The target is an MPN domain-containing protein from the bacterial family Sphingomonadaceae, and the sequence used here may be just one domain of it.

Target sequence: MAPVLTKSTVIRHVRDPEAALRLFNALVASPNEMVAFAYLDPERRLLGMRHTQAGRVDAADVPVRLVVTDALAFDAAMVVMAHTHPGGDPAPSEADRAVTRRLARALRSVEVRLVDHLVLVPGGGASSFRAIGLL

The binder is a nanobody, starting from this sequence: QLQLQESGPGLVKPSETLSLTCTVSGGSVSAGRVFWGWIRQPPGKGLEWIGHIYGGEKTYYNPSLENRVTISVDTSKNQFSLKLSSVTAADTAVYYCARQDVTPELRYHRGQGTLVTVSS

Predicted structure:
């Protein structure tokens, strides 16, 4: 499944984790593990999104180069990441944690901040990397 | 309403086991879809995730600590605990217990923190 890039055409702000969760909620409708990114300006206004199927394994296959390219193309100040665990376990895997650290470092080198990474599960909930101390 | 309170010795000798307890009030340690976790902040450094337990059963640990750390739950006392073995001066930090709800509201609660010093 090819990644889908969407430019925002309306003014929308992502000011807190609950707003971020609402933004990504539709991803859990897929039976496949999905990953998505929201690109924000300094005032947390949504500039655009990219949705893609996680690679053949999990979120660890996220193409960091693509996300950095998107962030620069949008002139984003911030990125919020999310992916889904269709099986219902909201805990980040070690691979999820490793790719998140790698992405956060890559974005920081171009002065973009990875604000959070949400792991969404069926039933309307998620875990937050920032809230549980992983970012 | 929900409150988390860390307790345990503030001073631990090198090579011994650091043991902390988090007492939960205004909620149940047995609640489903909840992470119960421990984080720490060494002096002058950023926060470091130690580990958490999900659903009272599944444990997840920071790989850098996983051979020394145990997180467990005592449902009879409505508590969860941290044991960190073979401590050194590098383990001196403020330790926090925390709860993360897995709900659309994404509620998060953290204790006040307790300083643990590892020293002879």
């Amino acid at each position: 499944m090819a990644p889908v890039l969407t430019k925002s055409t309306v003014i929308r702000h992502v000011r807190d984790p609950e707003a971020a969760l609402r933004l990504f909620n539709a991803l859990v409708a897929s039976p496949n593990e999905m990953v998505a990114f929201a690109y924000l300006d300094p005032e947390r206004r949504l500039l655009g999104m990219r949705h893609t199927q996680a690679g053949r394994v999990d979120a660890a296959d996220v193409p960091v180069r693509l996300v950095v390219t998107d962030a620069l193309a949008f002139d984003a100040a911030m990125v919020v990441m999310a992916h889904t665990h269709p099986g219902g376990d909201p805990a980040p895997s070690e691979a999820d944690r490793a790719v998140t650290r790698r992405l956060a470092r890559a974005l920081r080198s171009v002065e973009v901040r990875l604000v959070d990474h949400l792991v969404l599960v069926p039933g309307g909930g998620a875990s937050s990397f920032r809230a549980i101390g992983l970012l | 309403q929900l409150q988390l309170q860390e307790s345990g010795p503030g001073l631990v000798k090198p090579s011994e086991t650091l043991s902390l307890t988090c007492t939960v009030s205004g909620g149940s340690v047995s609640a489903g879809r909840v992470f119960w976790g421990w984080i720490r902040q060494p002096p002058g450094k950023g926060l470091e995730w130690i580990g958490h337990i999900y659903g009272g059963e599944k444990t997840y640990y920071n790989p850098s600590l996983e051979n020394r750390v145990t997180i467990s739950v005592d449902t009879s006392k409505n508590q969860f605990s941290l044991k960190l073995s073979s401590v050194t001066a590098a383990d001196t930090a403020v330790y926090y217990c925390a709860r993360q709800d897995v709900t659309p509201e994404l509620r998060y609660h953290r204790g006040q923190g307790t300083l643990v010093t590892v020293s002879s």

The site on the target takes in a loop from D89 to P92, a stretch of strand, loop and helix from V121 to L134, and helical patches around L21 and R97. Residues are numbered sequentially along each chain, without antibody numbering. Every structure and outcome here is computed, and none has been measured. Each round is compared with the baseline, the best design up to that point.

Round 1 makes the substitution Y60D in the binder's CDR2, and the variant ranks better. The tyrosine hydrogen-bonds to target D89 and rests against A91, whereas the shorter aspartate only grazes P92 and R97. Its negative charge may suit the nearby arginine. The gain could also come from shifts elsewhere: binder F35 reaches target I132, and binder Q100 meets A131 and hydrogen-bonds to the backbone of S128, although binder Y108 loses its hydrogen bond to the A131 backbone. Y60D joins the baseline.

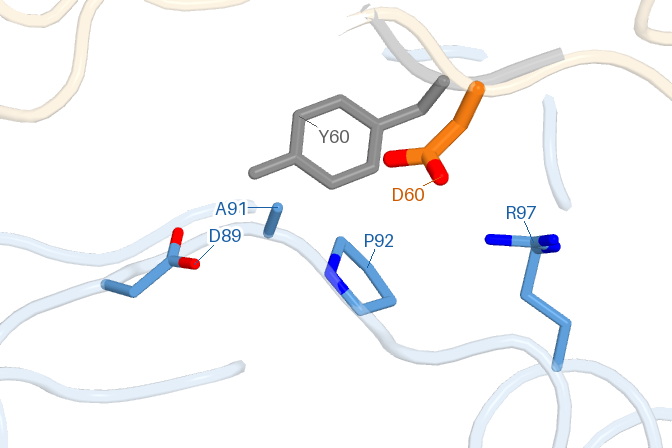
Y60D, with the old side chain in gray, the new one in orange, and target D89, A91, P92 and R97 in blue. Here and below, any dashes link polar atoms that lie close in one sampled model; the text goes by what most predictions agree on, which may be fewer bonds.

Round 2 tries Y108S in CDR3, which is predicted to bind far more weakly. The tyrosine lies against target A131, and with serine in its place the nanobody has no reliable placement on the target. This baseline seems to depend on something the large ring supplies, perhaps that contact, so Y108 stays.

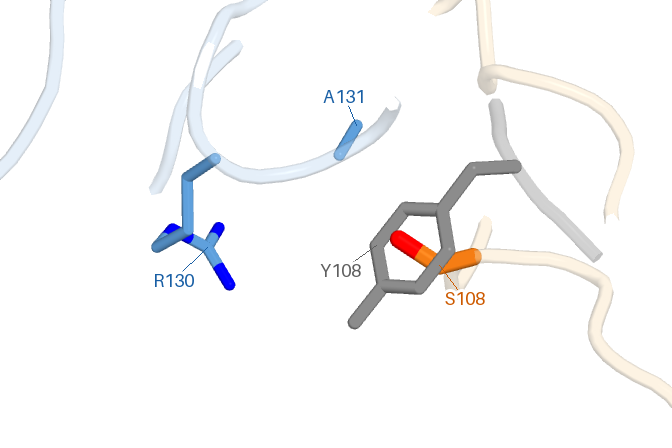
Y108S laid onto the baseline pose, beside target R130 and A131.

In round 3, K58R in CDR2 leaves the ranking about the same. Lysine and arginine both form a salt bridge with target D89 and touch A91, suggesting that either long, positive side chain can do the job. The baseline keeps lysine.

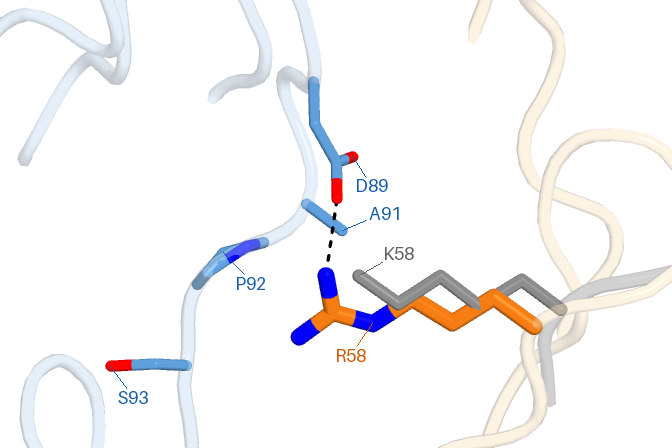
K58R with target D89, A91, P92 and S93.

Round 4 combines F35T in CDR1, Y54V in CDR2 and P104H in CDR3, and ranks far worse. In the baseline, binder F35 nestles among target P90, A91, S127 and I132, while binder Y54 leans on P90 and binder P104 on G124. The variant has no dependable pose. Trading two aromatic rings for short, branched side chains plausibly leaves gaps, but no single substitution can be blamed.

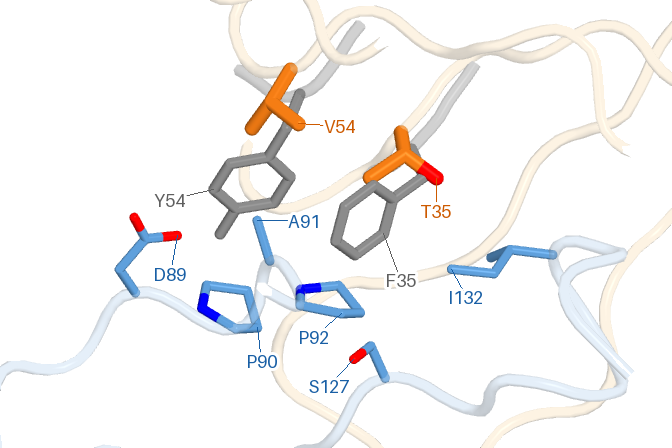
F35T and Y54V overlaid on the baseline pose, with target D89, P90, A91, P92, S127 and I132.

Round 5 brings F35L, Y54F and, in CDR3, E105S, which together are predicted to destabilize the complex greatly. The changes look mild: leucine keeps position 35 hydrophobic, phenylalanine keeps a ring at 54, and serine removes a negative charge near target E18. Yet no convincing docked arrangement emerges. The flat ring of F35 or the hydroxyl of Y54 may matter, though this round cannot separate them from each other or from E105S.

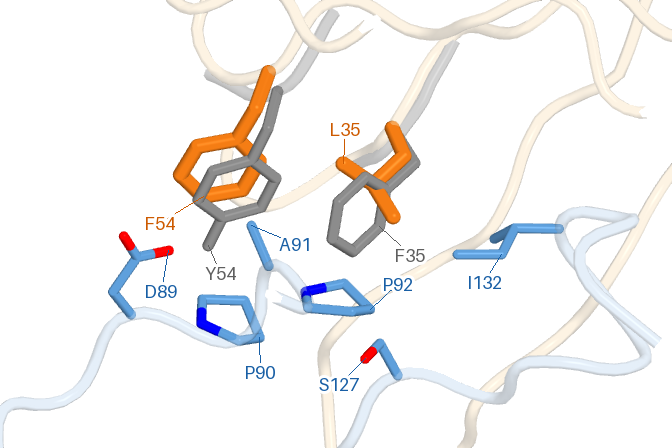
F35L and Y54F in the baseline pose, near target D89, P90, A91, P92, S127 and I132.

With R33Q in CDR1 and T103V and L106V in CDR3, round 6 ranks much worse. Binder R33 and T103 only brush the target around G125, while L106 sits against target P17, L21, L118 and A126. The variant's placement is too uncertain to show which change does the damage.

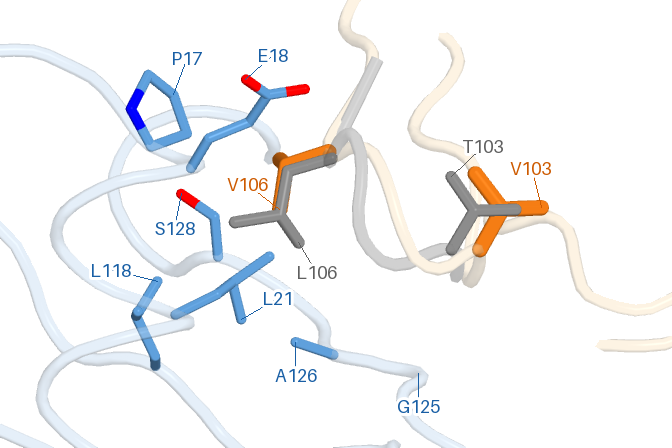
L106V and T103V with target P17, E18, L21, L118, G125, A126 and S128.

Round 7 puts D101M, L106W and Y108H into CDR3, and predicted binding is far weaker. Binder D101 has just a glancing contact with target A126, and no clear pose is found for the variant. Tryptophan may be too bulky for the leucine's spot by target P17 and L21, or histidine may be a poor stand-in for tyrosine against A131.

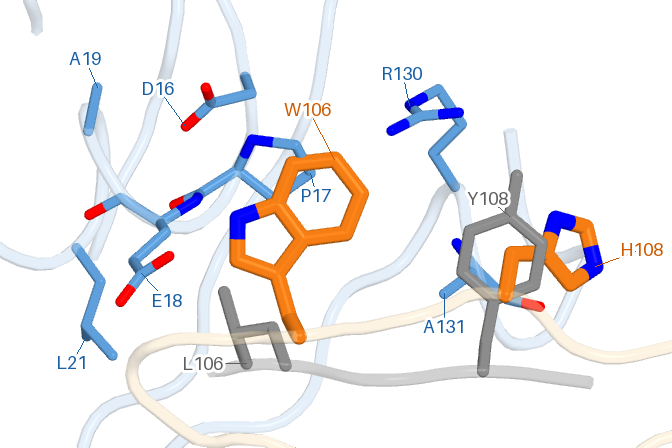
L106W and Y108H laid onto the baseline pose, with target D16, P17, E18, A19, L21, R130 and A131.

Round 8 tests Y54K alone, and it ranks far worse. The tyrosine's contact with target P90 gives way to a complex with no settled geometry. Aromatic rings often stack well on proline, and a flexible, charged lysine probably cannot offer a comparable surface.

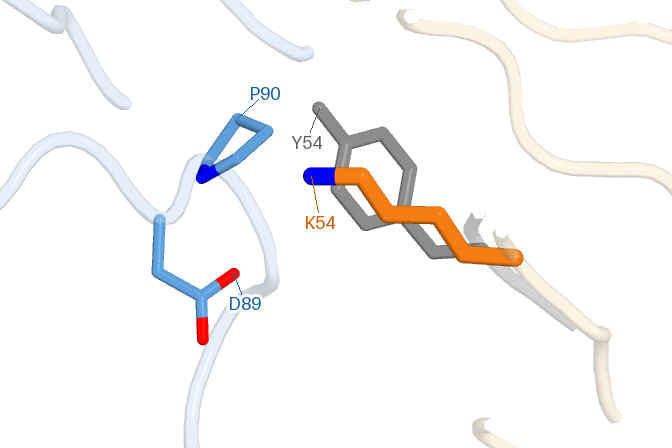
Y54K overlaid on the baseline pose, next to target D89 and P90.

Y54I, in round 9, is predicted to bind much more weakly. Isoleucine still meets target P90, so the contacts alone do not explain the drop. Taken with the lysine result, it suggests that this position needs more than hydrophobic contact, perhaps tyrosine's flat shape, reach or hydroxyl. The baseline still carries only Y60D.

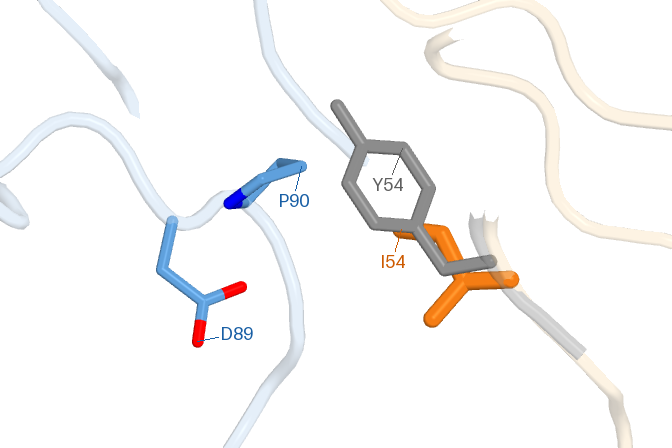
Y54I next to target D89 and P90.

Round 10 combines G55D in CDR2 with E105S and L106V, and the result is predicted to bind more tightly. Position 55 has no steady contact with the target before or after. Serine at 105 only skims target E18, where glutamate puts two negative charges close together. Valine at 106 keeps target P17 and L21 but gives up L118 and A126. Elsewhere, binder R33 gains a hydrogen bond to the backbone of target G124, and binder Q100 settles against S127.

Relief of charge repulsion is a plausible contributor, but none of the three substitutions is tested alone. E105S and L106V also appear in the poorly ranked variants of rounds 5 and 6, which shows how little a group's result says about each member. All three enter the baseline.

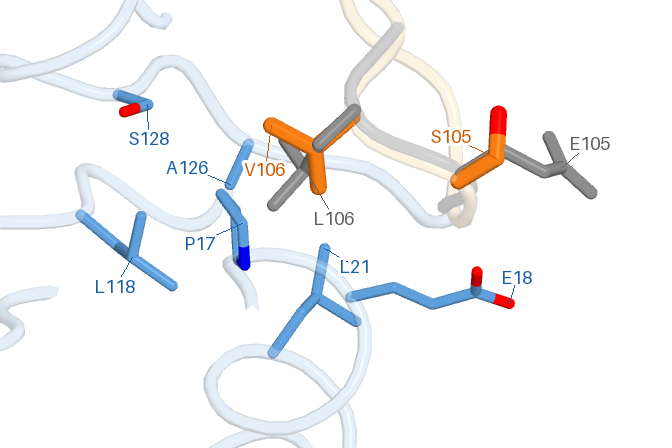
L106V and E105S with target P17, E18, L21, L118, A126 and S128.

Round 11 introduces F35N, K58S and, in CDR3, Q100H, and the ranking falls sharply. In the baseline, F35 spans the target from the P90 loop to S127 and I132, and K58 pairs with target D89. Q100 hydrogen-bonds to the backbone of target A126 and S128 while lying against S127, A131 and I132. The variant cannot be placed with any certainty, perhaps because hydrophobic packing, a salt bridge and hydrogen bonding are all disturbed at once.

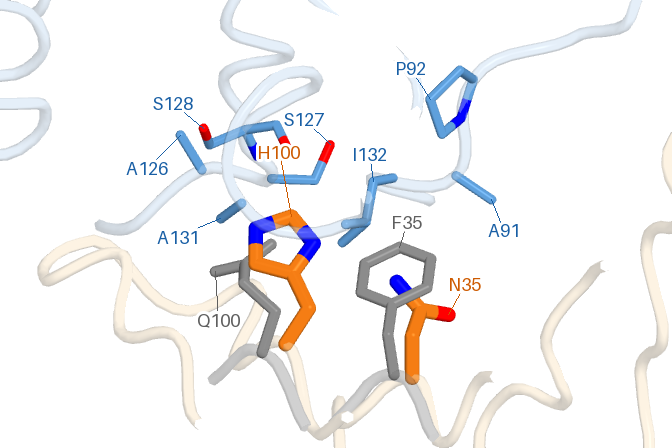
Q100H and F35N in the baseline pose, with target A91, P92, A126, S127, S128, A131 and I132.

Round 12 makes Y61G in CDR2, which ranks worse. Tyrosine and glycine alike make only marginal contact with target R97, so the interface offers no obvious reason. Glycine may loosen this part of the nanobody itself. The tyrosine is retained.

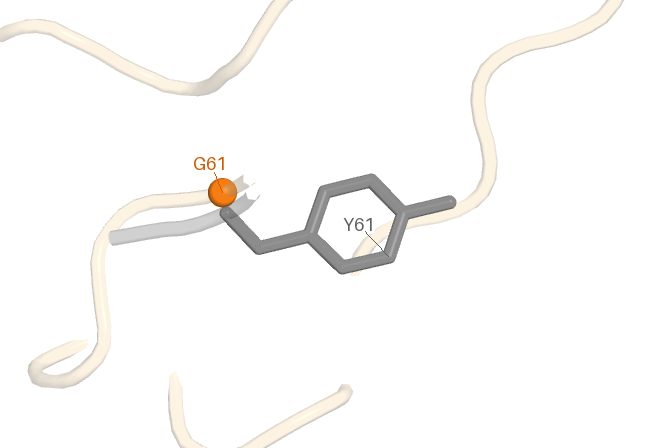
Y61G, with no target residue near enough to be drawn.

In round 13, R33N, Q100T and T103S are predicted to destabilize the complex severely. T103 is only in light contact, but R33 and Q100 both hydrogen-bond to the target's backbone, at G124 and at A126 and S128 respectively. Their shorter replacements may not reach that far, though the variant yields no trustworthy pose in which to check.

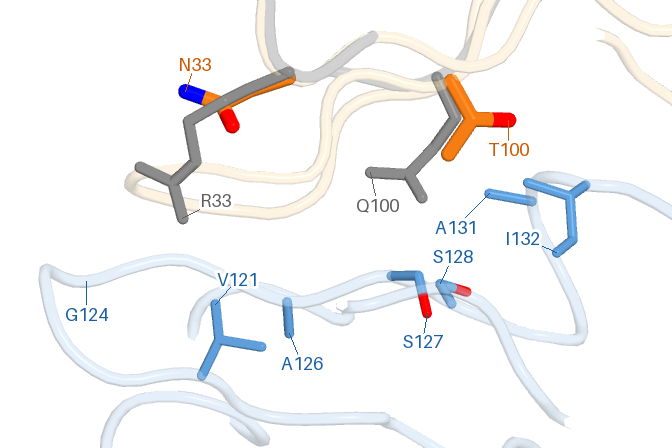
Q100T and R33N laid onto the baseline pose, with target V121, G124, A126, S127, S128, A131 and I132.

Round 14 tries R33K, D60S and S105G, and ranks far worse. Its docking is unresolved. Lysine keeps the charge at 33 but may not reproduce arginine's hydrogen bond to target G124. The other two positions hardly touch the target, yet losing the negative charge near target R97 or making CDR3 more flexible could also contribute. The baseline remains that of round 10.

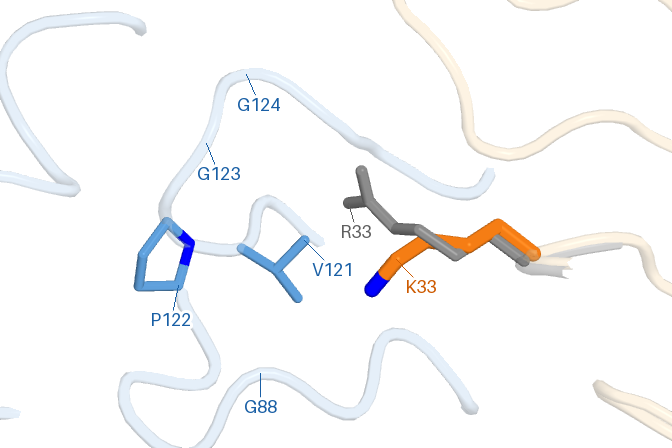
R33K with target G88, V121, P122, G123 and G124.

Round 15 applies Y108S to this baseline, and the variant ranks better and is kept. The tyrosine rests on target A131, which the serine scarcely reaches, so the contacts do not account for the gain. The same substitution ranks far worse in round 2, and the two baselines differ only by G55D, E105S and L106V. Those changes may let CDR3 hold its position without the ring.

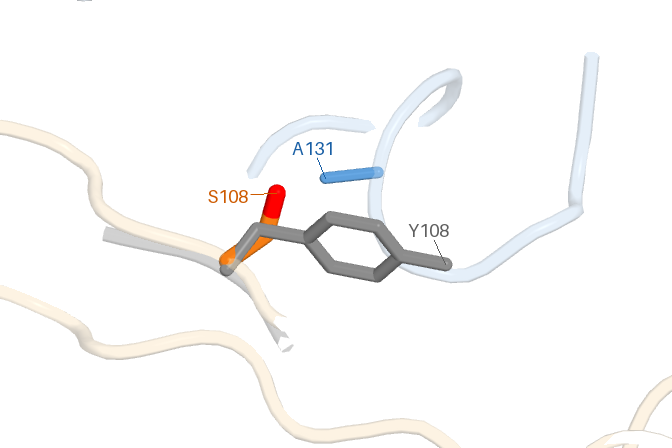
Y108S beside target A131.

The best design overall is the one from round 15. It carries G55D, Y60D, E105S, L106V and Y108S, ranks far better than the start, and has a confidently predicted interface.

Final sequence: QLQLQESGPGLVKPSETLSLTCTVSGGSVSAGRVFWGWIRQPPGKGLEWIGHIYDGEKTDYNPSLENRVTISVDTSKNQFSLKLSSVTAADTAVYYCARQDVTPSVRSHRGQGTLVTVSS

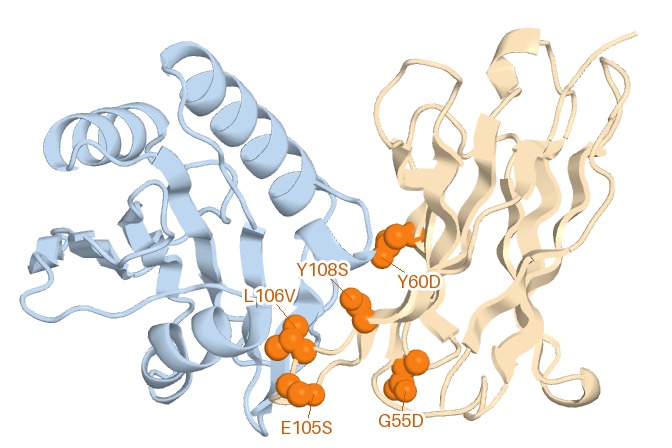
The whole final complex, with the target in pale blue, the binder in pale orange, and side chains that differ from the start as orange spheres.

For this target, the predictions favor aromatic side chains against P90: phenylalanine at binder position 35, which also reaches target S127 and I132, and tyrosine at 54. They favor long hydrogen-bonding side chains, R33 and Q100, facing the target's backbone from G124 to S128, and either lysine or arginine at 58 opposite target D89. Single substitutions support the preferences at 54 and 58, while those at 33, 35 and 100 rest on contacts and grouped changes.

Hydrophobic contacts complete the modelled interface. Valine at binder 106 is enough to meet target P17 and L21. Binder V102 lies against target P90, G125 and A126, and the framework's I39 and W49 cover the target around G133, though these three are never varied. At the edges, the best design has aspartate at 60 near target R97, serine in place of an acid at 105 near target E18, and serine at 108, which is favored only with the round 10 substitutions present. The predictions argue against lysine or isoleucine at 54, glycine at 61, and combinations that remove the F35 ring or shorten R33 or Q100.